Substitutions in a nanobody against a DUF3303 domain-containing protein

The target is a DUF3303 domain-containing protein from Mesorhizobium, possibly one domain of it.

Target sequence, numbered sequentially: MLFFVIEDFRGCDRKEIYRRFRDRGRLKPDQLIVHHSWIAGDMSRCFLLVEADDVTLLQRWVIEWADLVEFEIVPVATSKDMVAALAGHL

Starting nanobody, numbered the same way: QVQLVESGGGSVQAGGSLRLSCAASGYPFGELKIAWFRQAPGKGDERVAVIVIINGRSNYADSVKGRFTISQDNAKNTVYLQMNSLKPEDTALYYCASLSLKSLTKGYPNWGQGTQVTVSS

Structures and binding outcomes alike are computed here; nothing was measured.

1. Q: The starting design is the first template. Its R57 lies in CDR2. What does the substitution R57Y do?
A: Predicted affinity stays about the same, so the template is kept. R57 pairs with the target's E64 and packs on E64 and D67, but its positive charge also sits near the target's R20 and R24. Y57 gives up the salt bridge, packs on R20, E64 and D67, and hydrogen-bonds to R24 and E64. A plausible reading is that the new polar and packing contacts make up for the lost charge pair.

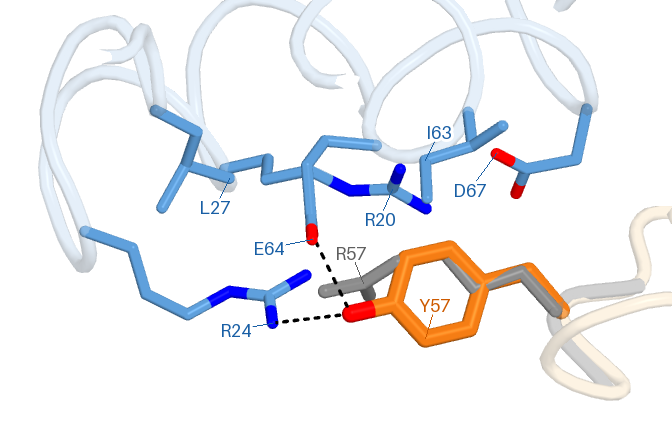
R57Y in close-up, with the old side chain gray, the new one orange and target residues including R20, R24, E64 and D67 blue. Only one of the repeated predictions is pictured each time, with dashes for its possible hydrogen bonds; the text counts only contacts that most of the models share.

2. Q: N59 is also in CDR2. How does the template respond to N59F?
A: The modelled interaction becomes far weaker, and the template is unchanged. N59 hydrogen-bonds to the target's D67 and packs on D67 and L68. With F59 the model finds no pose it can trust, so there are no new contacts to compare. Phenylalanine's side chain cannot hydrogen-bond, which probably costs the link to D67.

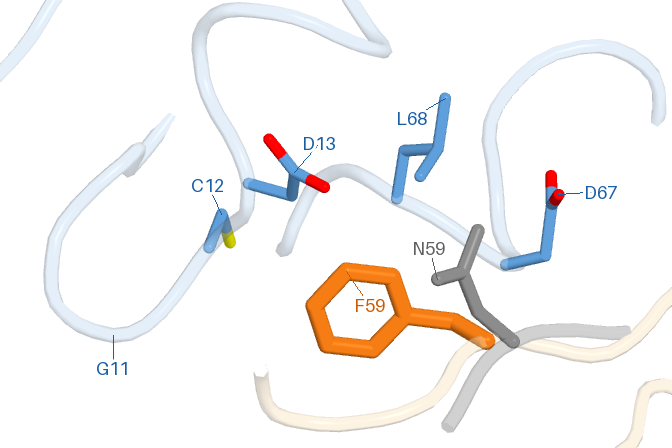
N59F in close-up, with target residues including D13, D67 and L68.

3. Q: This candidate joins R57S in CDR2 to T105S in CDR3. Where does predicted affinity go?
A: Nowhere much: it is about level with the template, which stays. S57 keeps only the packing on the target's D67, losing R57's contacts with E64 along with the charge near R20 and R24. Residue 105 makes only slight contact with F71 before and after. Elsewhere, the binder's K33 and R47 gain hydrogen bonds to the backbone of V69 and G11, while K106 loses its packing on E70 and a backbone hydrogen bond with F71. These gains and losses may roughly cancel.

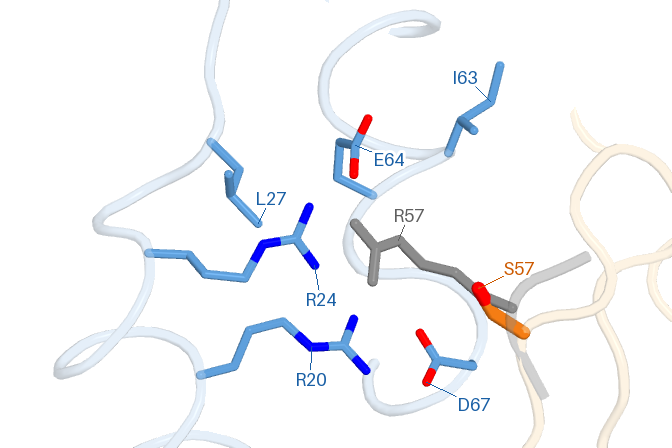
R57S in close-up, with target residues including R20, R24, E64 and D67.

4. Q: The same CDR2 position now receives a leucine, R57L, and nothing else changes. What follows?
A: Predicted affinity increases, and R57L is carried forward in a new template. L57 still packs on the target's E64 and D67, but the salt bridge with E64 is gone, and so is the like charge near R20 and R24. The binder's R47 also gains a hydrogen bond to the backbone of G11. Relief from that repulsion may help, yet Y57 and S57 remove it too without an advantage, so the contacts do not fully explain leucine's lead.

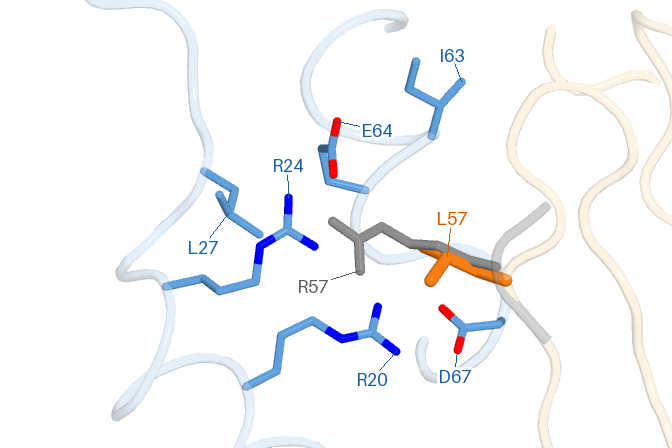
R57L in close-up, with target residues including R20, R24, E64 and D67.

5. Q: Two substitutions arrive together: L57I in CDR2 and L104S in CDR3. Is the interaction stronger or weaker?
A: Much weaker in the model, so neither is kept. L57 packs on the target's E64 and D67; L104 packs on I73 and P75 and shares a backbone hydrogen bond with I73. The candidate yields no dependable pose. Serine is small and polar, a likely poor replacement for leucine beside I73 and P75, but the pair cannot be separated.

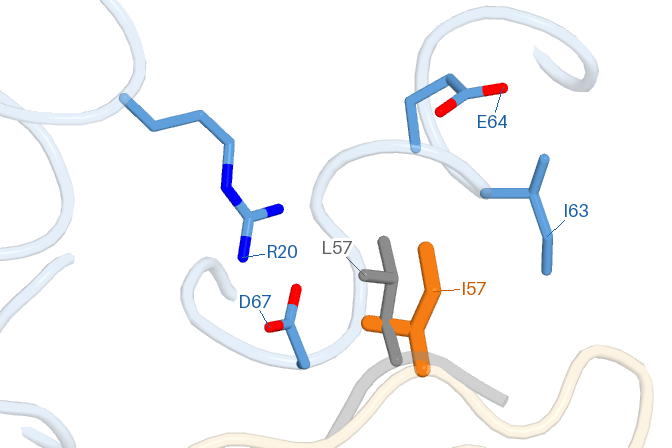
L57I in close-up, with the target's R20, I63, E64 and D67.

6. Q: What happens when K33E in CDR1 is combined with I54V in CDR2?
A: Predicted affinity falls steeply, and the template stands. K33 forms a salt bridge with the target's E70, packs on A66 and hydrogen-bonds to the A66 backbone; I54 packs on I63. No reliable pose emerges for the candidate. E33 would set a negative charge where K33 met the negative E70, which is the likelier source of trouble, though the smaller V54 may contribute.

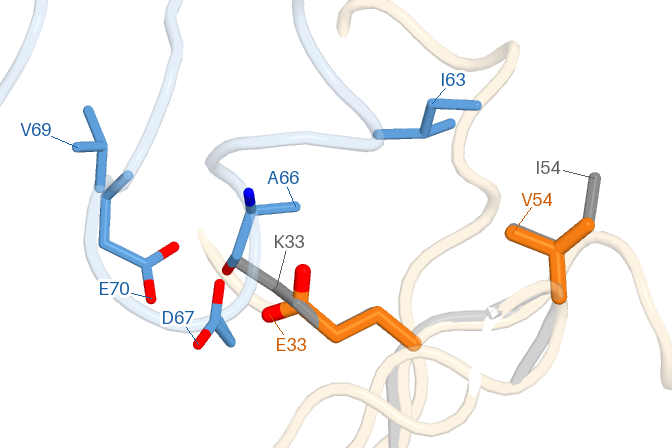
K33E and I54V laid onto the earlier design's pose, with target residues including I63, A66 and E70.

7. Q: S58M in CDR2 is paired with L104I in CDR3. How does this candidate compare?
A: It is predicted to bind far more weakly, and the template remains. S58 only grazes the target's D67, while L104 packs on I73 and P75 and bonds to I73 through the backbone. Again the model offers no trustworthy pose. Isoleucine is as nonpolar as leucine and the same size, so the contacts do not say why the pair does so poorly, or which member is responsible.

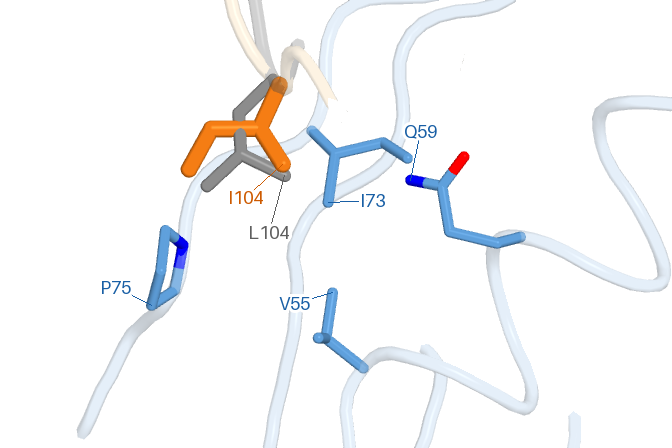
L104I in close-up, with the target's V55, Q59, I73 and P75.

8. Q: Neighbors in CDR2 change together: S58K and N59H. What is the result?
A: The modelled interaction gets weaker, and the template is retained. K58 touches the target's D67 as lightly as S58 did. H59 loses the hydrogen bond to D67 but packs on D13, E16, D67 and L68, where N59 packed on L68 alone. The binder's R47 also gains a hydrogen bond to the D67 backbone. More contacts appear, yet the prediction is worse; losing the N59 hydrogen bond may matter, but the contacts do not settle it.

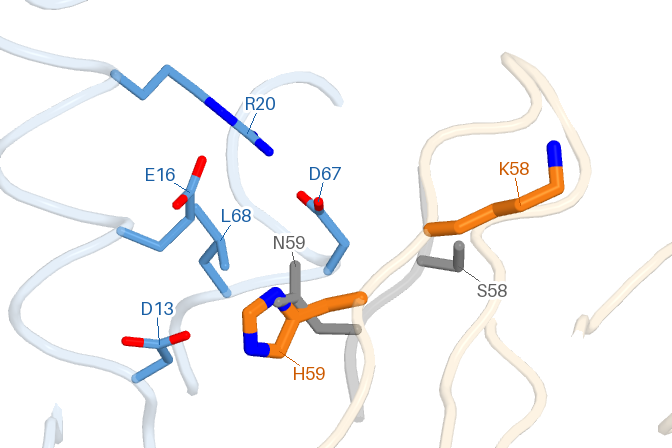
S58K and N59H in close-up, with target residues including D13, E16, D67 and L68.

9. Q: This candidate carries L57R and S58A, both in CDR2. Does arginine suit position 57 in the newer template?
A: Predicted affinity decreases, and L57 and S58 stay. R57 regains the salt bridge with the target's E64, adds a hydrogen bond to its backbone and still packs on E64 and D67. It also puts positive charge back near R20 and R24, a likely penalty. A58 grazes D67 just as S58 did. Elsewhere, K106 gains packing on D8 and Y108 on E70, while R47 loses its bond to G11. The two substitutions are not tested apart.

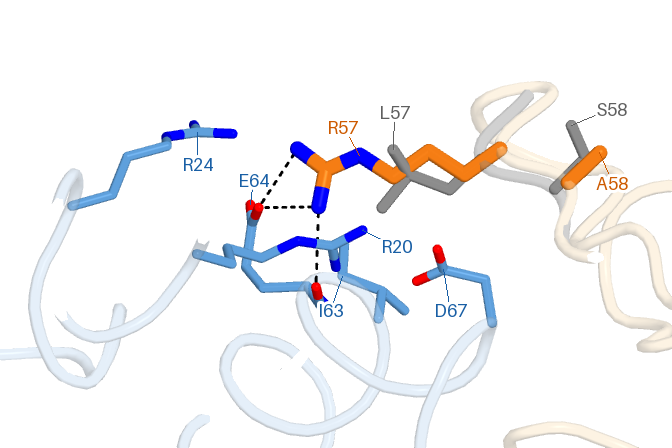
L57R and S58A in close-up, with target residues including R20, R24, E64 and D67.

10. Q: L57M in CDR2 comes with K106T in CDR3. What does the model predict?
A: A far weaker interaction; both changes are dropped. L57 packs on the target's E64 and D67. K106 forms a salt bridge with D8 and packs on E70, despite lying near the like-charged R10. The candidate has no pose firm enough to read. Threonine carries no charge and cannot replace the salt bridge with D8, a probable loss, but the part played by M57 is unknown.

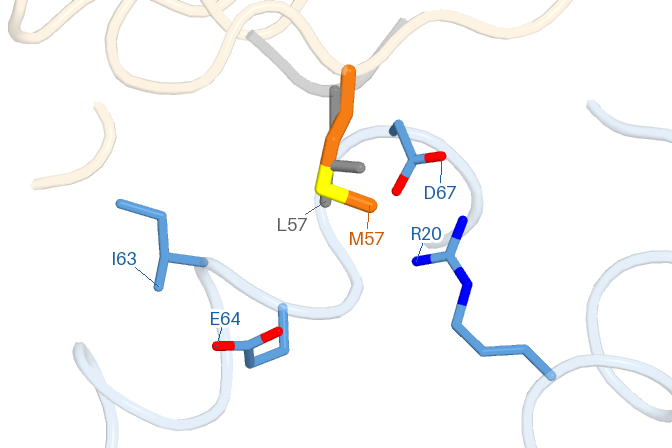
L57M in close-up, with the target's R20, I63, E64 and D67.

11. Q: N59R is made alone in CDR2. How does a long, positive side chain fare there?
A: Predicted affinity drops sharply, and N59 is kept. In the template, N59 hydrogen-bonds to the target's D67 and packs on L68. For R59 no convincing pose is found. Arginine might be expected to like the acidic D67, so charge alone does not account for the result; its much greater size is a possible cause.

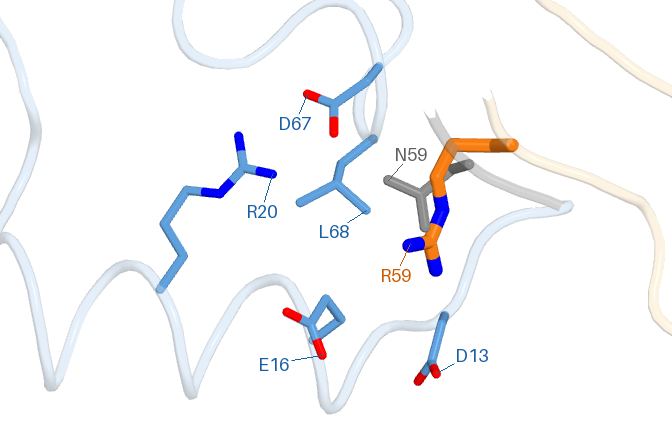
N59R in close-up, with target residues including D13, E16, D67 and L68.

12. Q: Two CDR3 substitutions are combined, L104F and P109S. What changes?
A: The modelled interaction gets stronger, and both enter the new template. L104 packs on the target's I73 and P75; F104 keeps those contacts, adds F3 and V55, and retains the backbone hydrogen bond with I73. Residue 109 has no steady target contact before or after. K106 also gains packing on D8. The larger aromatic ring probably covers more nonpolar surface, though P109S was not tried separately.

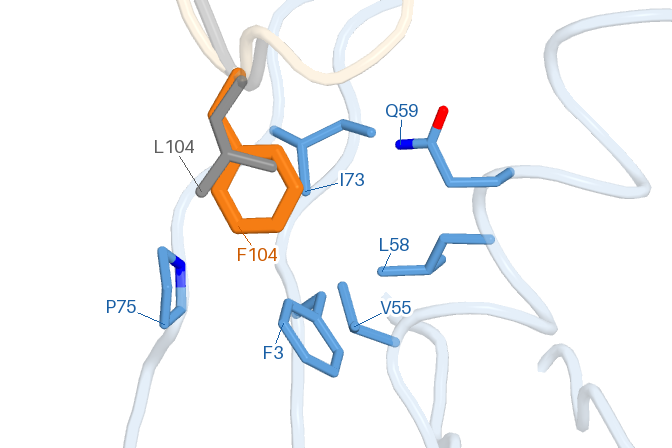
L104F in close-up, with target residues including F3, V55, I73 and P75.

13. Q: V52G in CDR2 is joined by F104E in CDR3. What is the outcome?
A: The predicted interaction is far weaker, leaving the template as it was. V52 packs on the target's A66 and D67, and F104 on F3, V55, I73 and P75. No pose can be relied on for the candidate. A negative glutamate among those nonpolar residues is a likely problem, but glycine also strips away the side chain of V52, so the blame may be shared.

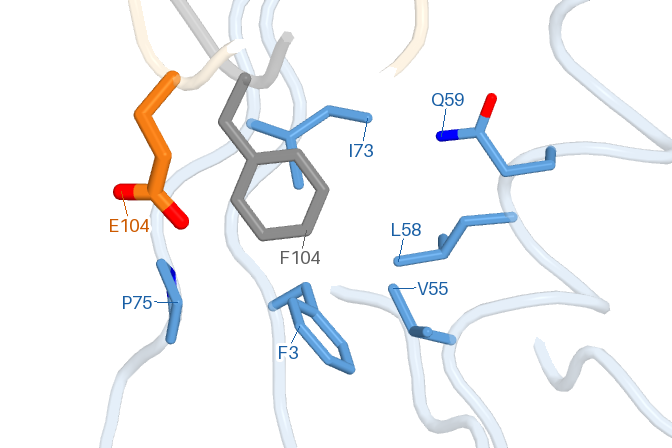
F104E laid onto the earlier design's pose, with target residues including F3, V55, I73 and P75.

14. Q: L99K and L101F both fall in CDR3. Where do they leave the design?
A: Predicted affinity increases, and both substitutions join the template. L99 has no steady target contact, whereas K99 hydrogen-bonds to the backbone of the target's F71. L101 bonds to Q59 through its own backbone; F101 loses that bond but packs on Q59 and I63. Nearby, K102 gains packing on Q59, F104 on L58 and K106 on E72, while K106 leaves E70. The added polar and aromatic contacts plausibly help, but their shares cannot be divided.

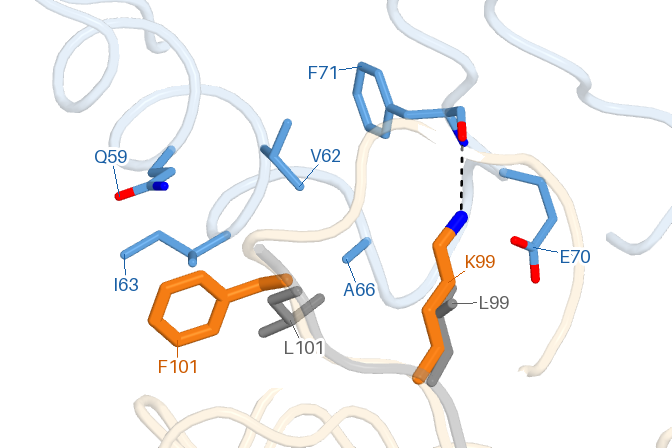
L99K and L101F in close-up, with target residues including Q59, I63 and F71.

15. Q: N55I in CDR2 accompanies F104M in CDR3. How does the template take it?
A: Badly: the modelled interaction is far weaker, and neither is kept. I55 packs on the target's I63 but loses N55's hydrogen bond to the I63 backbone. M104 keeps V55, L58 and I73 and adds Q59, but gives up F3 and P75. Packing by K33 on A66, I54 on I63 and L57 on E64 also disappears. Isoleucine's inability to replace the N55 hydrogen bond probably contributes, alongside an unknown share from M104.

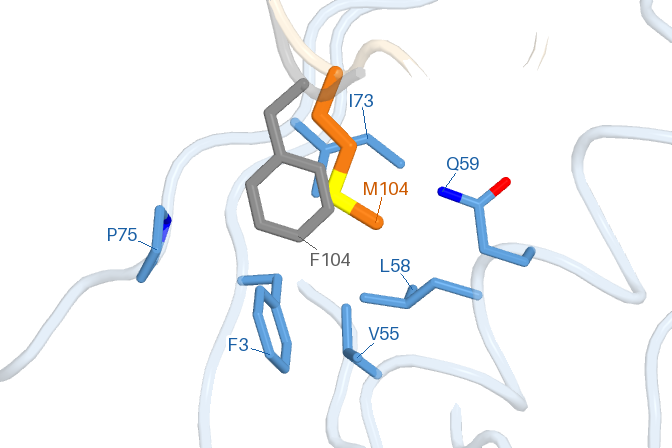
F104M in close-up, with target residues including F3, V55, L58 and P75.

16. Q: N59Y in CDR2 and F104A in CDR3 are tried together. What becomes of the interface?
A: Predicted affinity falls a long way, and the template stays. Y59 packs on the target's C12, E16, D67 and L68 and hydrogen-bonds to the D13 backbone, but N59's hydrogen bonds to E16 and D67 are lost. A104 keeps the backbone bond and packing with I73, yet loses F3, V55, L58 and P75. Alanine's small size likely explains those lost contacts; how much each substitution costs is unresolved.

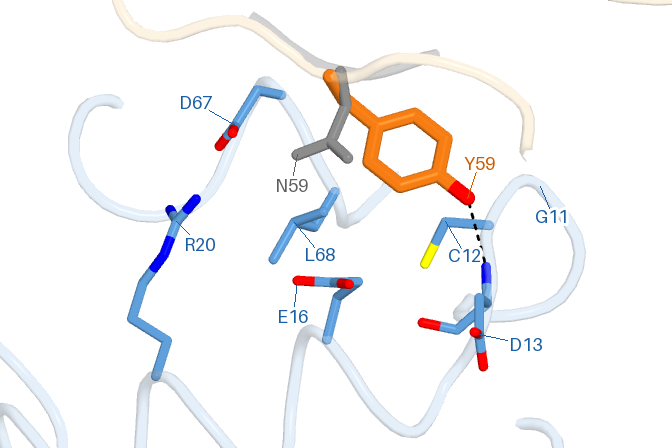
N59Y in close-up, with target residues including D13, E16, D67 and L68.

17. Q: K106V in CDR3 is the only substitution. Can valine stand in for lysine?
A: Not according to the model: the interaction gets far weaker, and K106 remains. K106 packs on the target's D8 and E72 and forms a salt bridge with D8, although R10 is near. V106 packs only on E72. F101 also loses Q59, F104 loses F3, and R47 loses its bond to G11. Valine has no charge to offer D8, the most likely reason for the drop.

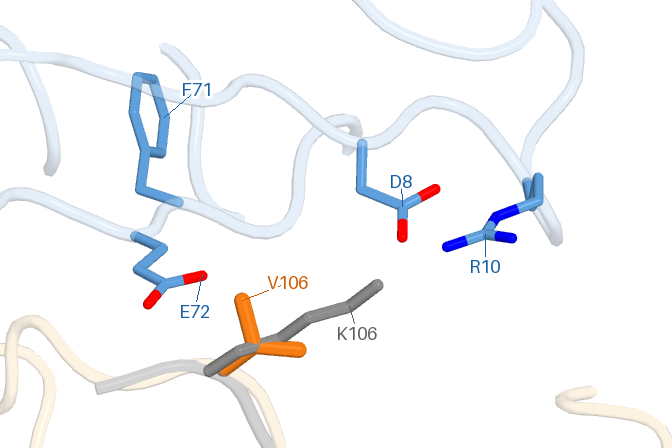
K106V in close-up, with the target's D8, R10, F71 and E72.

The best design overall is the template formed in paragraph 14, carrying R57L, L104F, P109S, L99K and L101F. Its predicted affinity is far higher than the starting design's, and its modelled interface is held with moderate confidence.

Final nanobody: QVQLVESGGGSVQAGGSLRLSCAASGYPFGELKIAWFRQAPGKGDERVAVIVIINGLSNYADSVKGRFTISQDNAKNTVYLQMNSLKPEDTALYYCASKSFKSFTKGYSNWGQGTQVTVSS

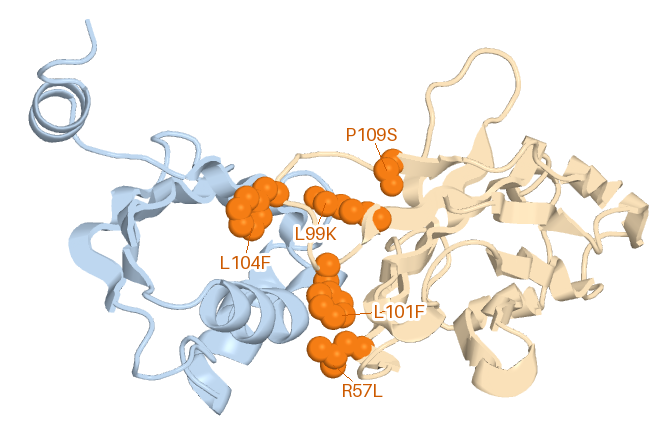
The whole final complex, with the target pale blue, the binder pale orange and the side chains that differ from the start shown as orange spheres.

What does this target want from a binder? The predictions favor a broad aromatic side chain at 104, against the target's F3, V55, L58, I73 and P75. Every smaller, polar or charged replacement tried there did worse, though always beside another substitution. They favor lysine at 106 to pair with D8; valine alone was far worse. At 59 they favor asparagine, a small polar residue that reaches D67. Phenylalanine and arginine each failed there alone in the model, and histidine and tyrosine did no better in pairs.

At 57, leucine is the best choice seen. Tyrosine matched the original arginine, as did serine in a pair, while bringing arginine back, with S58A, was worse. Positive charge near R20 and R24 is therefore a doubtful investment, even with E64 in reach. K99 and F101 are favored together, by F71 and by Q59 and I63. K33, facing E70, and N55, bonded to the I63 backbone, look worth keeping, though each was tested only in a pair. The things to avoid are a negative charge at 33 or 104, the loss of positive charge at 106, and bulk at 59.